Side-chain replacements in an antibody against a Bacteroidota TPR protein

The target was a tetratricopeptide TPR_1 repeat-containing protein from Bacteroidota, or possibly one domain of it: MNRLEKLHEFLNAEPNDPFLKYALATEYLRINNHQEALKFYLDLVKNHEDYVGTYYHLGKLYEALGEKEKALATYEKGIDVARKIKDQHALSELLGVYNNLQDELYD

The starting binder was an antibody Fv: VH: EVQLVQSGAEVKKPGASVKVSCKASGYTSIFALIHWVRQAPGQGLEWIGGIRRNTGKHVYRRKFQGRVTMTADTSTSTVYMELSSLRSEDTAVYYCARSIGDTPMGVWGQGTLVTVSS VL: DVQVTQSPSSLSASVGDRVTITCRSSQSLETFDGNNELSWYLHKPGKAPQLLIYEASTRASGVPDRFSGSGSGTDFTLTISSLQPEDFATYYCMQYYGKPDTFGQGTKVEIK

HC and LC mark residues of the antibody's heavy and light chains, numbered sequentially along each chain, and residues without either prefix belong to the target. Every structure and outcome here was computed, so the verdicts reflect predictions about the interface and no measurement of affinity.

The site was mostly helical. In the starting model, CDR-H1 lay against Glu76, Ile79, Asp80 and Tyr98, while CDR-H2 followed Gln102 and Asp103 to the terminal Tyr106 and Asp107. CDR-L1 covered another patch, where nonpolar Leu38 and Leu65 adjoined Tyr62, Glu67 and Lys70.

The first step was LC Tyr97Arg in CDR-L3, where the tyrosine had no lasting contact with the target. Predicted binding was improved, and this variant became the best design so far. The arginine formed a salt bridge with Glu67, although the one between LC Glu37 and Lys70 was lost. A long, positive side chain probably suited a position within reach of an acidic residue.

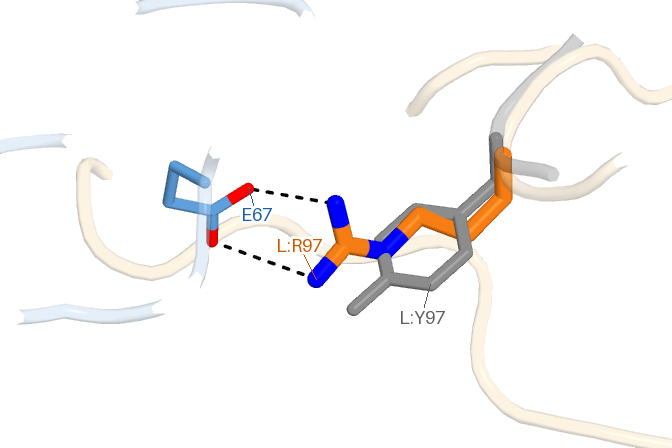
LC Tyr97Arg is shown beside Glu67, with the old side chain in gray, the new one in orange and the target in blue. Throughout, dashed lines are the polar contacts of just the one model drawn; the text counts only contacts that most of the models share.

The second step combined HC Ile30Phe, HC Phe31Leu and LC Phe32Tyr. In CDR-H1, HC Ile30 had grazed Arg83, and HC Phe31 had rested on Glu76, Ile79, Asp80 and Tyr98. In CDR-L1, LC Phe32 had covered Gln35, Leu38, Leu65 and Glu67, with a backbone hydrogen bond to Glu67. The variant was predicted to bind worse and was set aside. HC Phe30 leaned on Arg83 and LC Tyr32 kept the old contacts, but HC Leu31 missed Asp80, and HC Asn54 lost its hydrogen bond to Tyr98. New backbone bonds to Glu76 and Tyr98 apparently did not compensate.

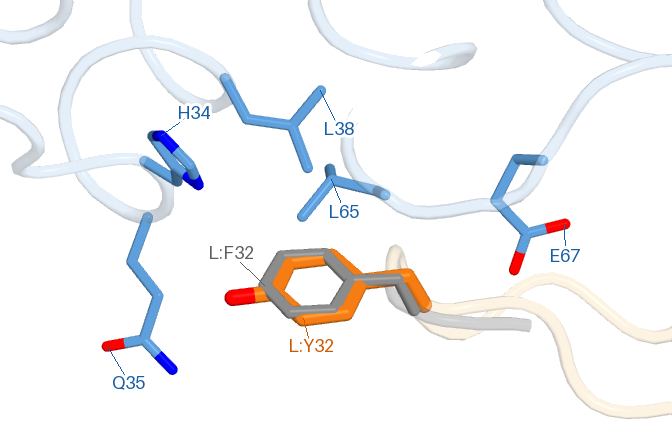
LC Phe32Tyr is shown among His34, Gln35, Leu38, Leu65 and Glu67.

Next, HC Phe31Leu and LC Phe32Tyr were joined by HC His58Pro in CDR-H2, where the histidine had held Asp107, partly through a hydrogen bond between their backbones. Predicted binding was greatly reduced, and the antibody could not be placed reliably on the target. Proline lacks a backbone NH and restricts the chain's shape, so it may have disrupted that pairing, though it was not tested alone.

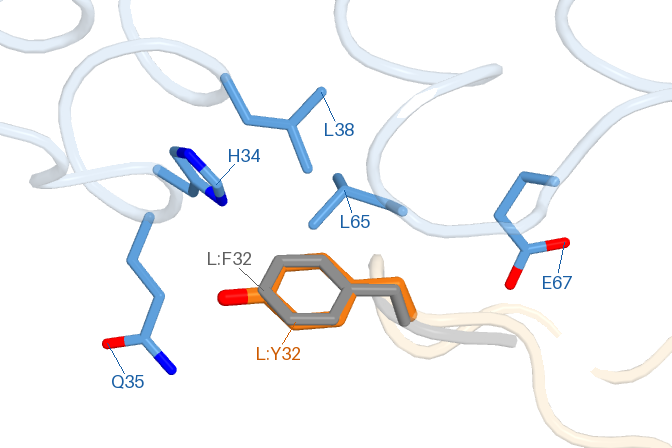
The LC Phe32Tyr replacement of this step appears with His34, Gln35, Leu38, Leu65 and Glu67.

HC Phe31Leu was then made by itself, removing the ring that spanned Glu76, Ile79, Asp80 and Tyr98. This design was predicted to bind far worse. Leucine touched only Glu76, and the bond from HC Asn54 to Tyr98 disappeared. With the surrounding loops as they stood, the smaller side chain seemed unable to cover the patch.

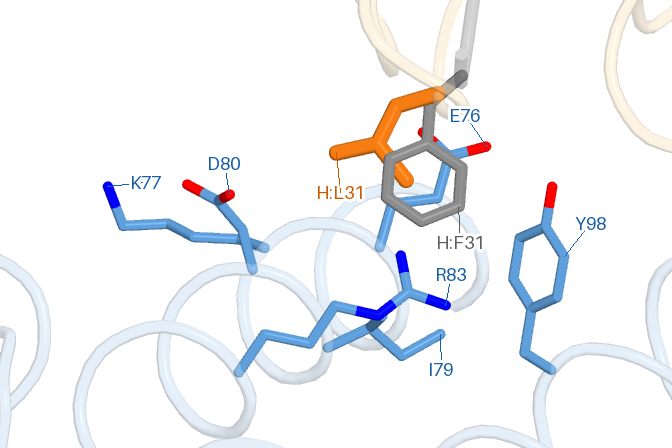
HC Phe31Leu is shown against Glu76, Lys77, Ile79, Asp80, Arg83 and Tyr98.

The fifth step put HC Phe31Leu together with HC Arg52Pro and HC Lys57Arg in CDR-H2. HC Arg52 had formed a salt bridge with Glu76 and lain against Gln102 and Tyr106. HC Lys57 had paired with Asp103 while touching Gln102, Tyr106 and Asp107. A large reduction in predicted binding followed, with no dependable model of the complex. Proline removed a charge and may have distorted the loop, but the leucine alone had already been costly.

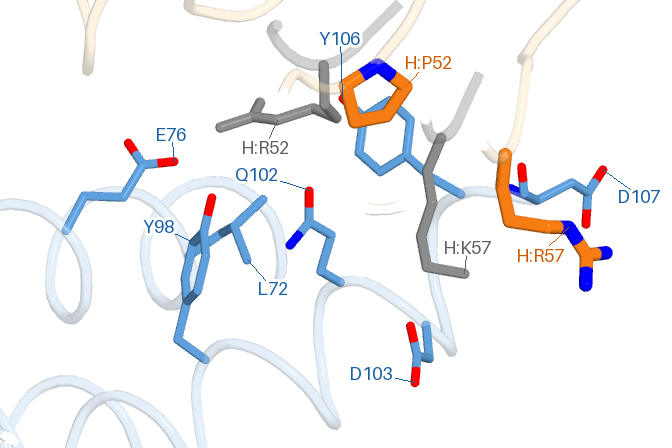
HC Lys57Arg and HC Arg52Pro are laid onto the earlier design's pose, near Glu76, Gln102, Asp103, Tyr106 and Asp107.

The same CDR-H2 positions then received HC Arg52Ile and HC Lys57His, alongside LC Thr31Tyr at a CDR-L1 threonine that had touched Glu67 and Lys70. Predicted binding was sharply reduced, and the arrangement was too uncertain to reveal contacts. Losing positive charge opposite an acidic surface was one plausible cause, and crowding by the tyrosine another.

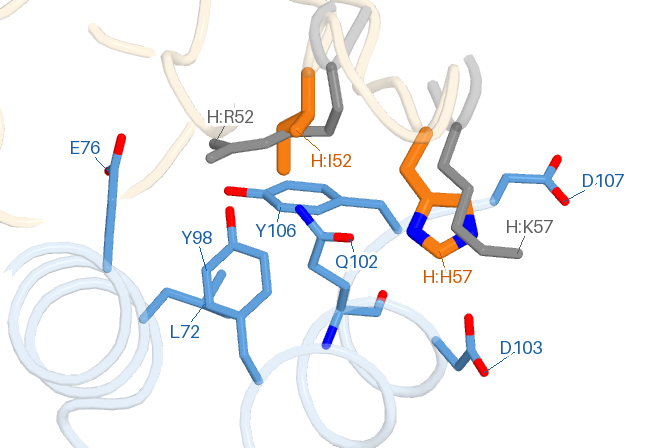
HC Lys57His and HC Arg52Ile are drawn with Glu76, Gln102, Asp103, Tyr106 and Asp107.

The seventh step made HC Phe31Leu, HC Arg52Tyr and HC His58Thr, altering the ring over Ile79, the charge facing Glu76 and the neighbor of Asp107. The result was predicted to bind much worse. HC Thr58 preserved the backbone bond to Asp107, and HC Tyr52 still met Gln102 and Tyr106. However, the salt bridge to Glu76 was gone and HC Leu31 fell short of Asp80, either of which could have contributed.

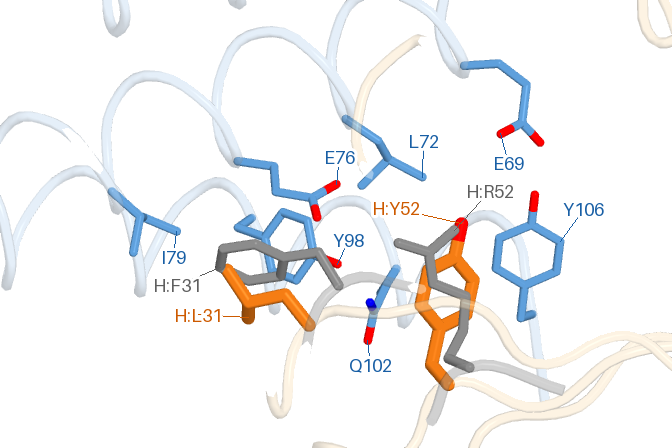
HC Phe31Leu and HC Arg52Tyr appear among Glu69, Leu72, Glu76, Ile79, Tyr98, Gln102 and Tyr106.

In CDR-H3, HC Ile100Tyr replaced a residue that had no consistent partner on the target. Predicted binding was essentially unchanged, so the best design so far still carried only LC Tyr97Arg. The tyrosine and HC Ser29 each gained a hydrogen bond to Asp80, and HC Arg52 reached Leu72 and bonded to Tyr106. These additions brought no clear benefit, perhaps because polar groups give up bonds with water to make them.

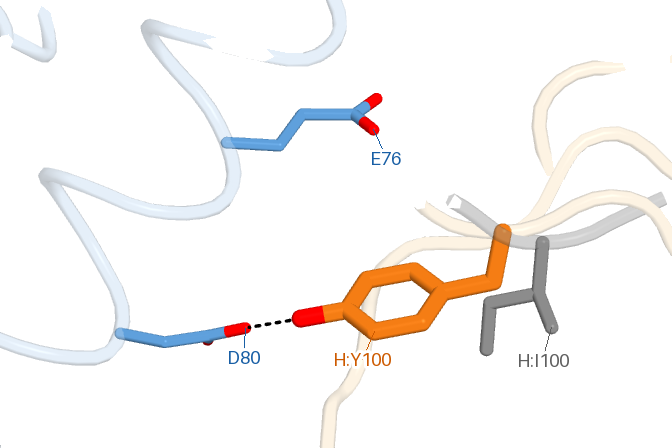
HC Ile100Tyr is shown with Glu76 and Asp80.

The ninth step combined HC Arg52Leu, at the partner of Glu76, with LC Asp33Glu and LC Asn35Ser in CDR-L1. LC Asp33 had touched Leu38, hydrogen-bonded to Tyr62 and formed a salt bridge with Lys70, to which LC Asn35 had also bonded. Predicted binding was greatly reduced. LC Glu33 kept the links to Tyr62 and Lys70, but LC Ser35 only brushed Lys70, and HC Leu52 retained its packing without the salt bridge. CDR-H2 also lost hydrogen bonds to Tyr98 and Gln102. Together these losses probably outweighed gains such as a salt bridge from LC Lys99 to Glu69.

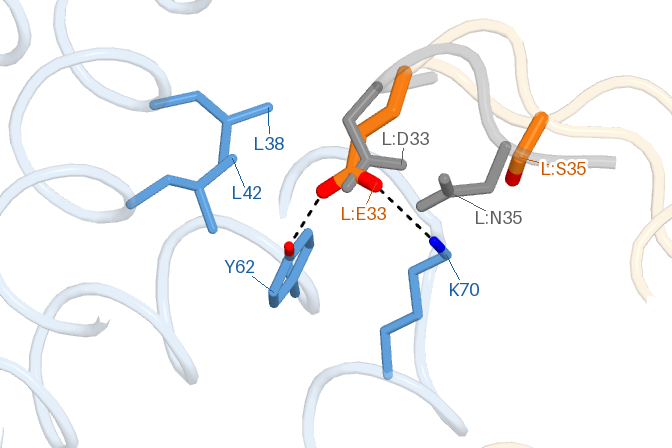
LC Asp33Glu and LC Asn35Ser are drawn near Leu38, Leu42, Tyr62 and Lys70.

HC Lys57Gly next removed the side chain that had paired with Asp103 and run along Gln102, Tyr106 and Asp107. The variant was predicted to bind about as well and was not carried forward. Glycine made only glancing contacts, suggesting that the lysine's salt bridge and packing had been worth little overall. A contact visible in a model need not be one that matters.

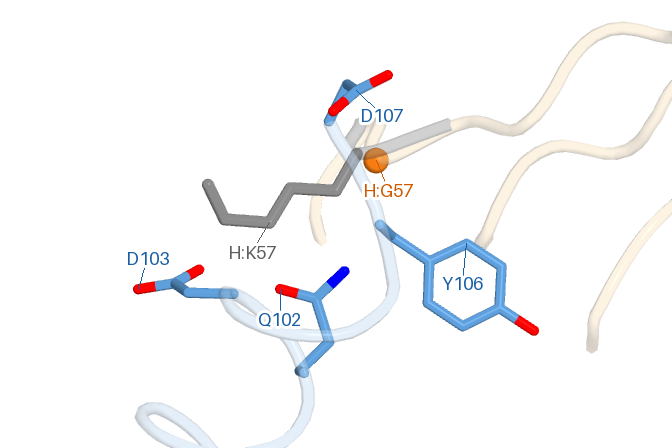
HC Lys57Gly appears beside Gln102, Asp103, Tyr106 and Asp107.

The eleventh step, LC Phe32Asn, put a small polar group in place of the ring over Gln35, Leu38, Leu65 and Glu67. Predicted binding was reduced. Asparagine held on to Glu67 and bonded to the backbone of Leu65, but gave up the packing against the leucines. LC Asp33 also lost its bond to Tyr62 and sat close to the like-charged Glu67. This patch seemed to prefer a nonpolar partner.

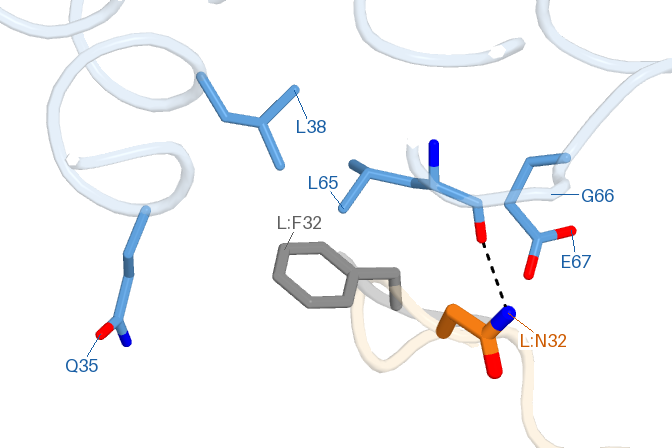
LC Phe32Asn is shown with Gln35, Leu38, Leu65, Gly66 and Glu67.

HC Leu33Pro, HC Gly56Ala and LC Thr31Val came next. The CDR-H1 leucine had rested on Tyr106, the CDR-H2 glycine had skimmed Asp107, and the threonine had met Glu67 and Lys70. This combination was predicted to bind far worse and gave no trustworthy placement. There were no contacts to explain the result, although adding proline and removing glycine both narrow the shapes a loop can adopt.

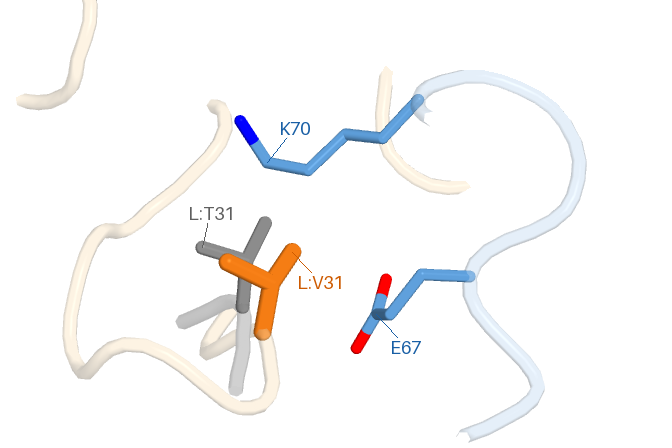
LC Thr31Val is drawn next to Glu67 and Lys70.

The thirteenth step joined HC Phe31Leu to HC Arg52Gln and LC Arg97Lys, replacing the arginines paired with Glu76 and Glu67, respectively. Predicted binding was reduced by a wide margin. HC Leu31 lacked the Asp80 contact, HC Gln52 touched only Gln102, and LC Lys97 left Glu67 and scarcely reached Glu69. LC Glu37 regained its bridge to Lys70. In this setting lysine did not reproduce arginine's contact despite sharing its charge, though its share of the loss was unknown.

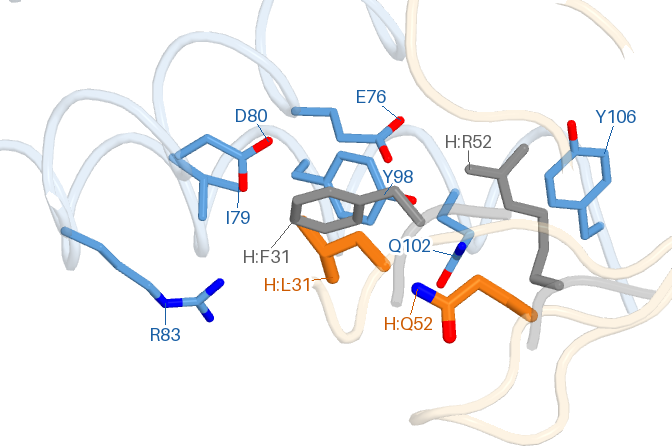
HC Phe31Leu and HC Arg52Gln appear with Glu76, Ile79, Asp80, Arg83, Tyr98, Gln102 and Tyr106.

HC Phe31His then exchanged the ring on Glu76, Ile79, Asp80 and Tyr98 for a smaller, more polar one. The design was predicted to bind worse. Histidine stayed against Glu76 and hydrogen-bonded to Asp80, but no longer met Ile79 or Tyr98. The polar bond apparently could not make up for that hydrophobic packing.

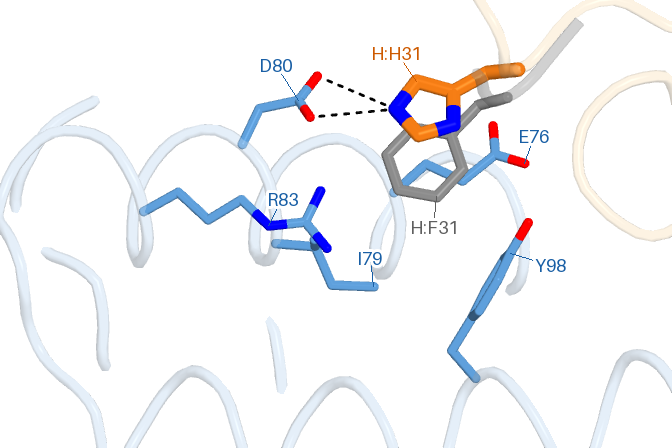
HC Phe31His is shown facing Glu76, Ile79, Asp80, Arg83 and Tyr98.

The fifteenth step combined HC Phe31Leu, HC Ile100Tyr and LC Phe32Val. The phenylalanines had covered the patches around Ile79 and Leu65, respectively, while the isoleucine had lacked a regular contact. Predicted binding was improved, and all three replacements entered the best design so far. HC Leu31 lay against Glu76, Ile79 and Tyr98, and HC Tyr100 met Glu76 and Asp80, hydrogen-bonding to the latter. LC Val32 kept Leu65 and Glu67, including the backbone bond, and HC Arg52 added a salt bridge to Glu69 and a hydrogen bond to Tyr106.

Alone, the leucine had been strongly unfavorable and the tyrosine neutral. Together they may have shared the surface, with tyrosine covering Asp80 where leucine could not. The valine was never tested separately, however, so the gain could be credited only to the combination.

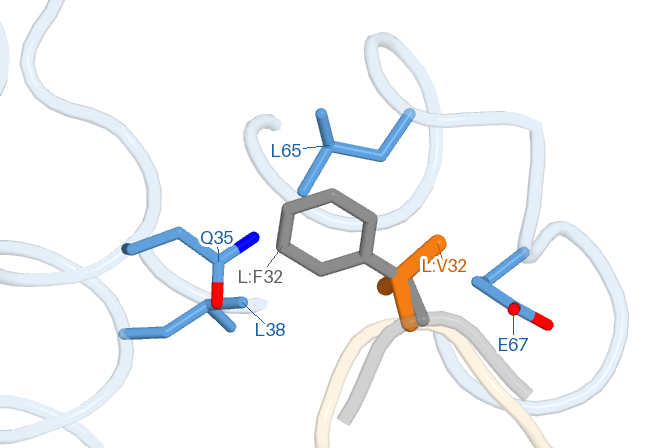
LC Phe32Val is drawn among Gln35, Leu38, Leu65 and Glu67.

On that background, HC Ala32Gly removed a methyl group from a CDR-H1 residue in faint contact with Glu76 and Tyr98. This variant was predicted to bind better and became the best design so far. The glycine backbone hydrogen-bonded to both residues, probably because the loop could approach more closely or turn more freely. HC Thr55 also reached Asn99. The gain came despite the loss of some contact with Asp80 and of the salt bridge from HC Lys57 to Asp103.

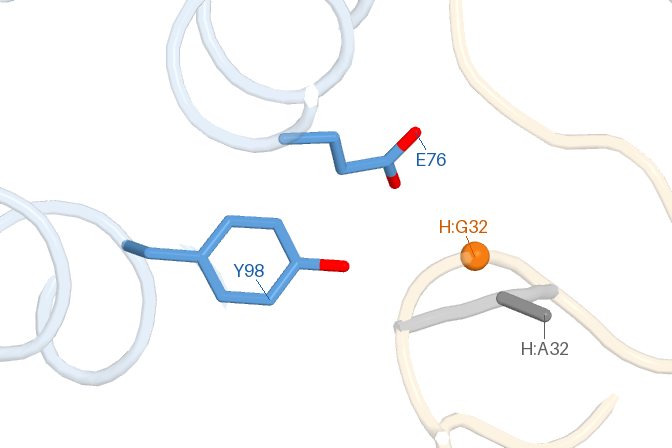
HC Ala32Gly is shown with Glu76 and Tyr98.

The seventeenth step made HC Asn54Tyr, HC Lys57Ala and HC Val59Ala in CDR-H2. The asparagine had touched Tyr98 and bonded to Asn99 and Gln102, the lysine had lain along Asp103, Tyr106 and Asp107, and the valine had met Tyr106. Predicted binding was greatly reduced, and the replacements were dropped. HC Tyr54 rested on Leu95 and Tyr98 without the former hydrogen bonds, and HC Gly32 lost its bond to Tyr98. Both alanines touched Tyr106, but that residue lost its packing with HC Leu33 and its bond to HC Arg52. The changes together seemed to loosen the fit of both loops.

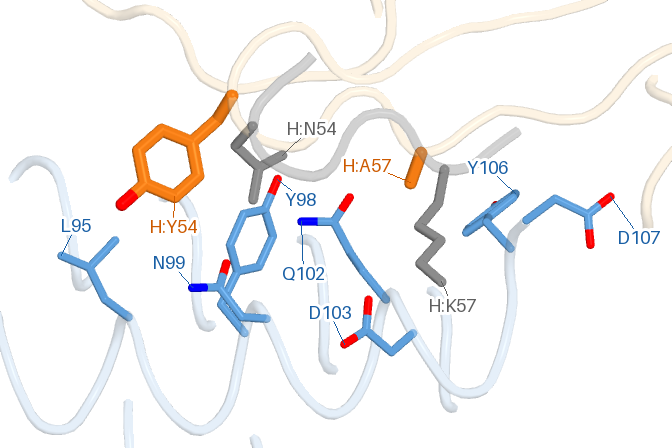
HC Asn54Tyr and HC Lys57Ala appear beside Leu95, Tyr98, Asn99, Gln102, Asp103, Tyr106 and Asp107.

The best design overall carried HC Phe31Leu, HC Ala32Gly, HC Ile100Tyr, LC Phe32Val and LC Tyr97Arg. Its interface was modelled with confidence, and it was predicted to bind far better than the starting antibody.

Its sequence was: VH: EVQLVQSGAEVKKPGASVKVSCKASGYTSILGLIHWVRQAPGQGLEWIGGIRRNTGKHVYRRKFQGRVTMTADTSTSTVYMELSSLRSEDTAVYYCARSYGDTPMGVWGQGTLVTVSS VL: DVQVTQSPSSLSASVGDRVTITCRSSQSLETVDGNNELSWYLHKPGKAPQLLIYEASTRASGVPDRFSGSGSGTDFTLTISSLQPEDFATYYCMQYRGKPDTFGQGTKVEIK

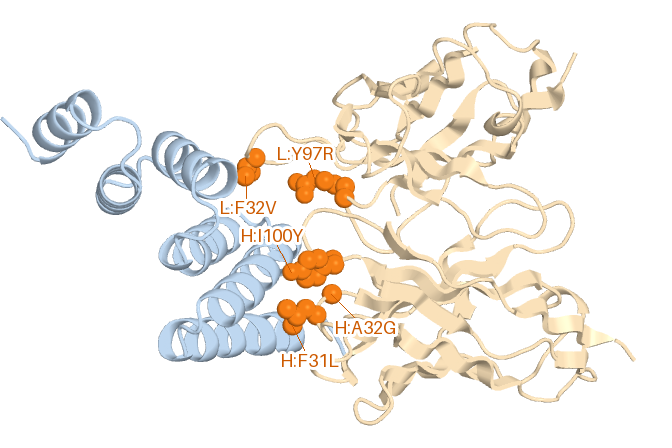
The whole final complex is shown with the target in pale blue, the antibody in pale orange and the side chains that differ from the start as orange spheres.

Against this target, the predictions favored a close fit around Glu76, Ile79, Asp80 and Tyr98. That meant a hydrophobic side chain at HC 31 and glycine at HC 32, with leucine at HC 31 favored only in company with HC Tyr100 and LC Val32. They also favored arginine at LC 97 opposite Glu67 and a nonpolar residue at LC 32 against Leu65. The best design kept an acidic residue at LC 33 for Tyr62 and Lys70, arginine at HC 52 for Glu69 and Glu76, small polar residues at HC 54 and HC 55 for Asn99 and Gln102, and nonpolar ones at HC 33 and HC 59 for Tyr106. The lysine at HC 57 appeared dispensable.

The predictions disfavored polar replacements at HC 31 and LC 32. They also went against every variant that replaced HC Arg52 or put proline into a contacting loop, although those changes always came with others. Above all, they favored replacements that suited their neighbors, since one that was costly alone still belonged to the best combination.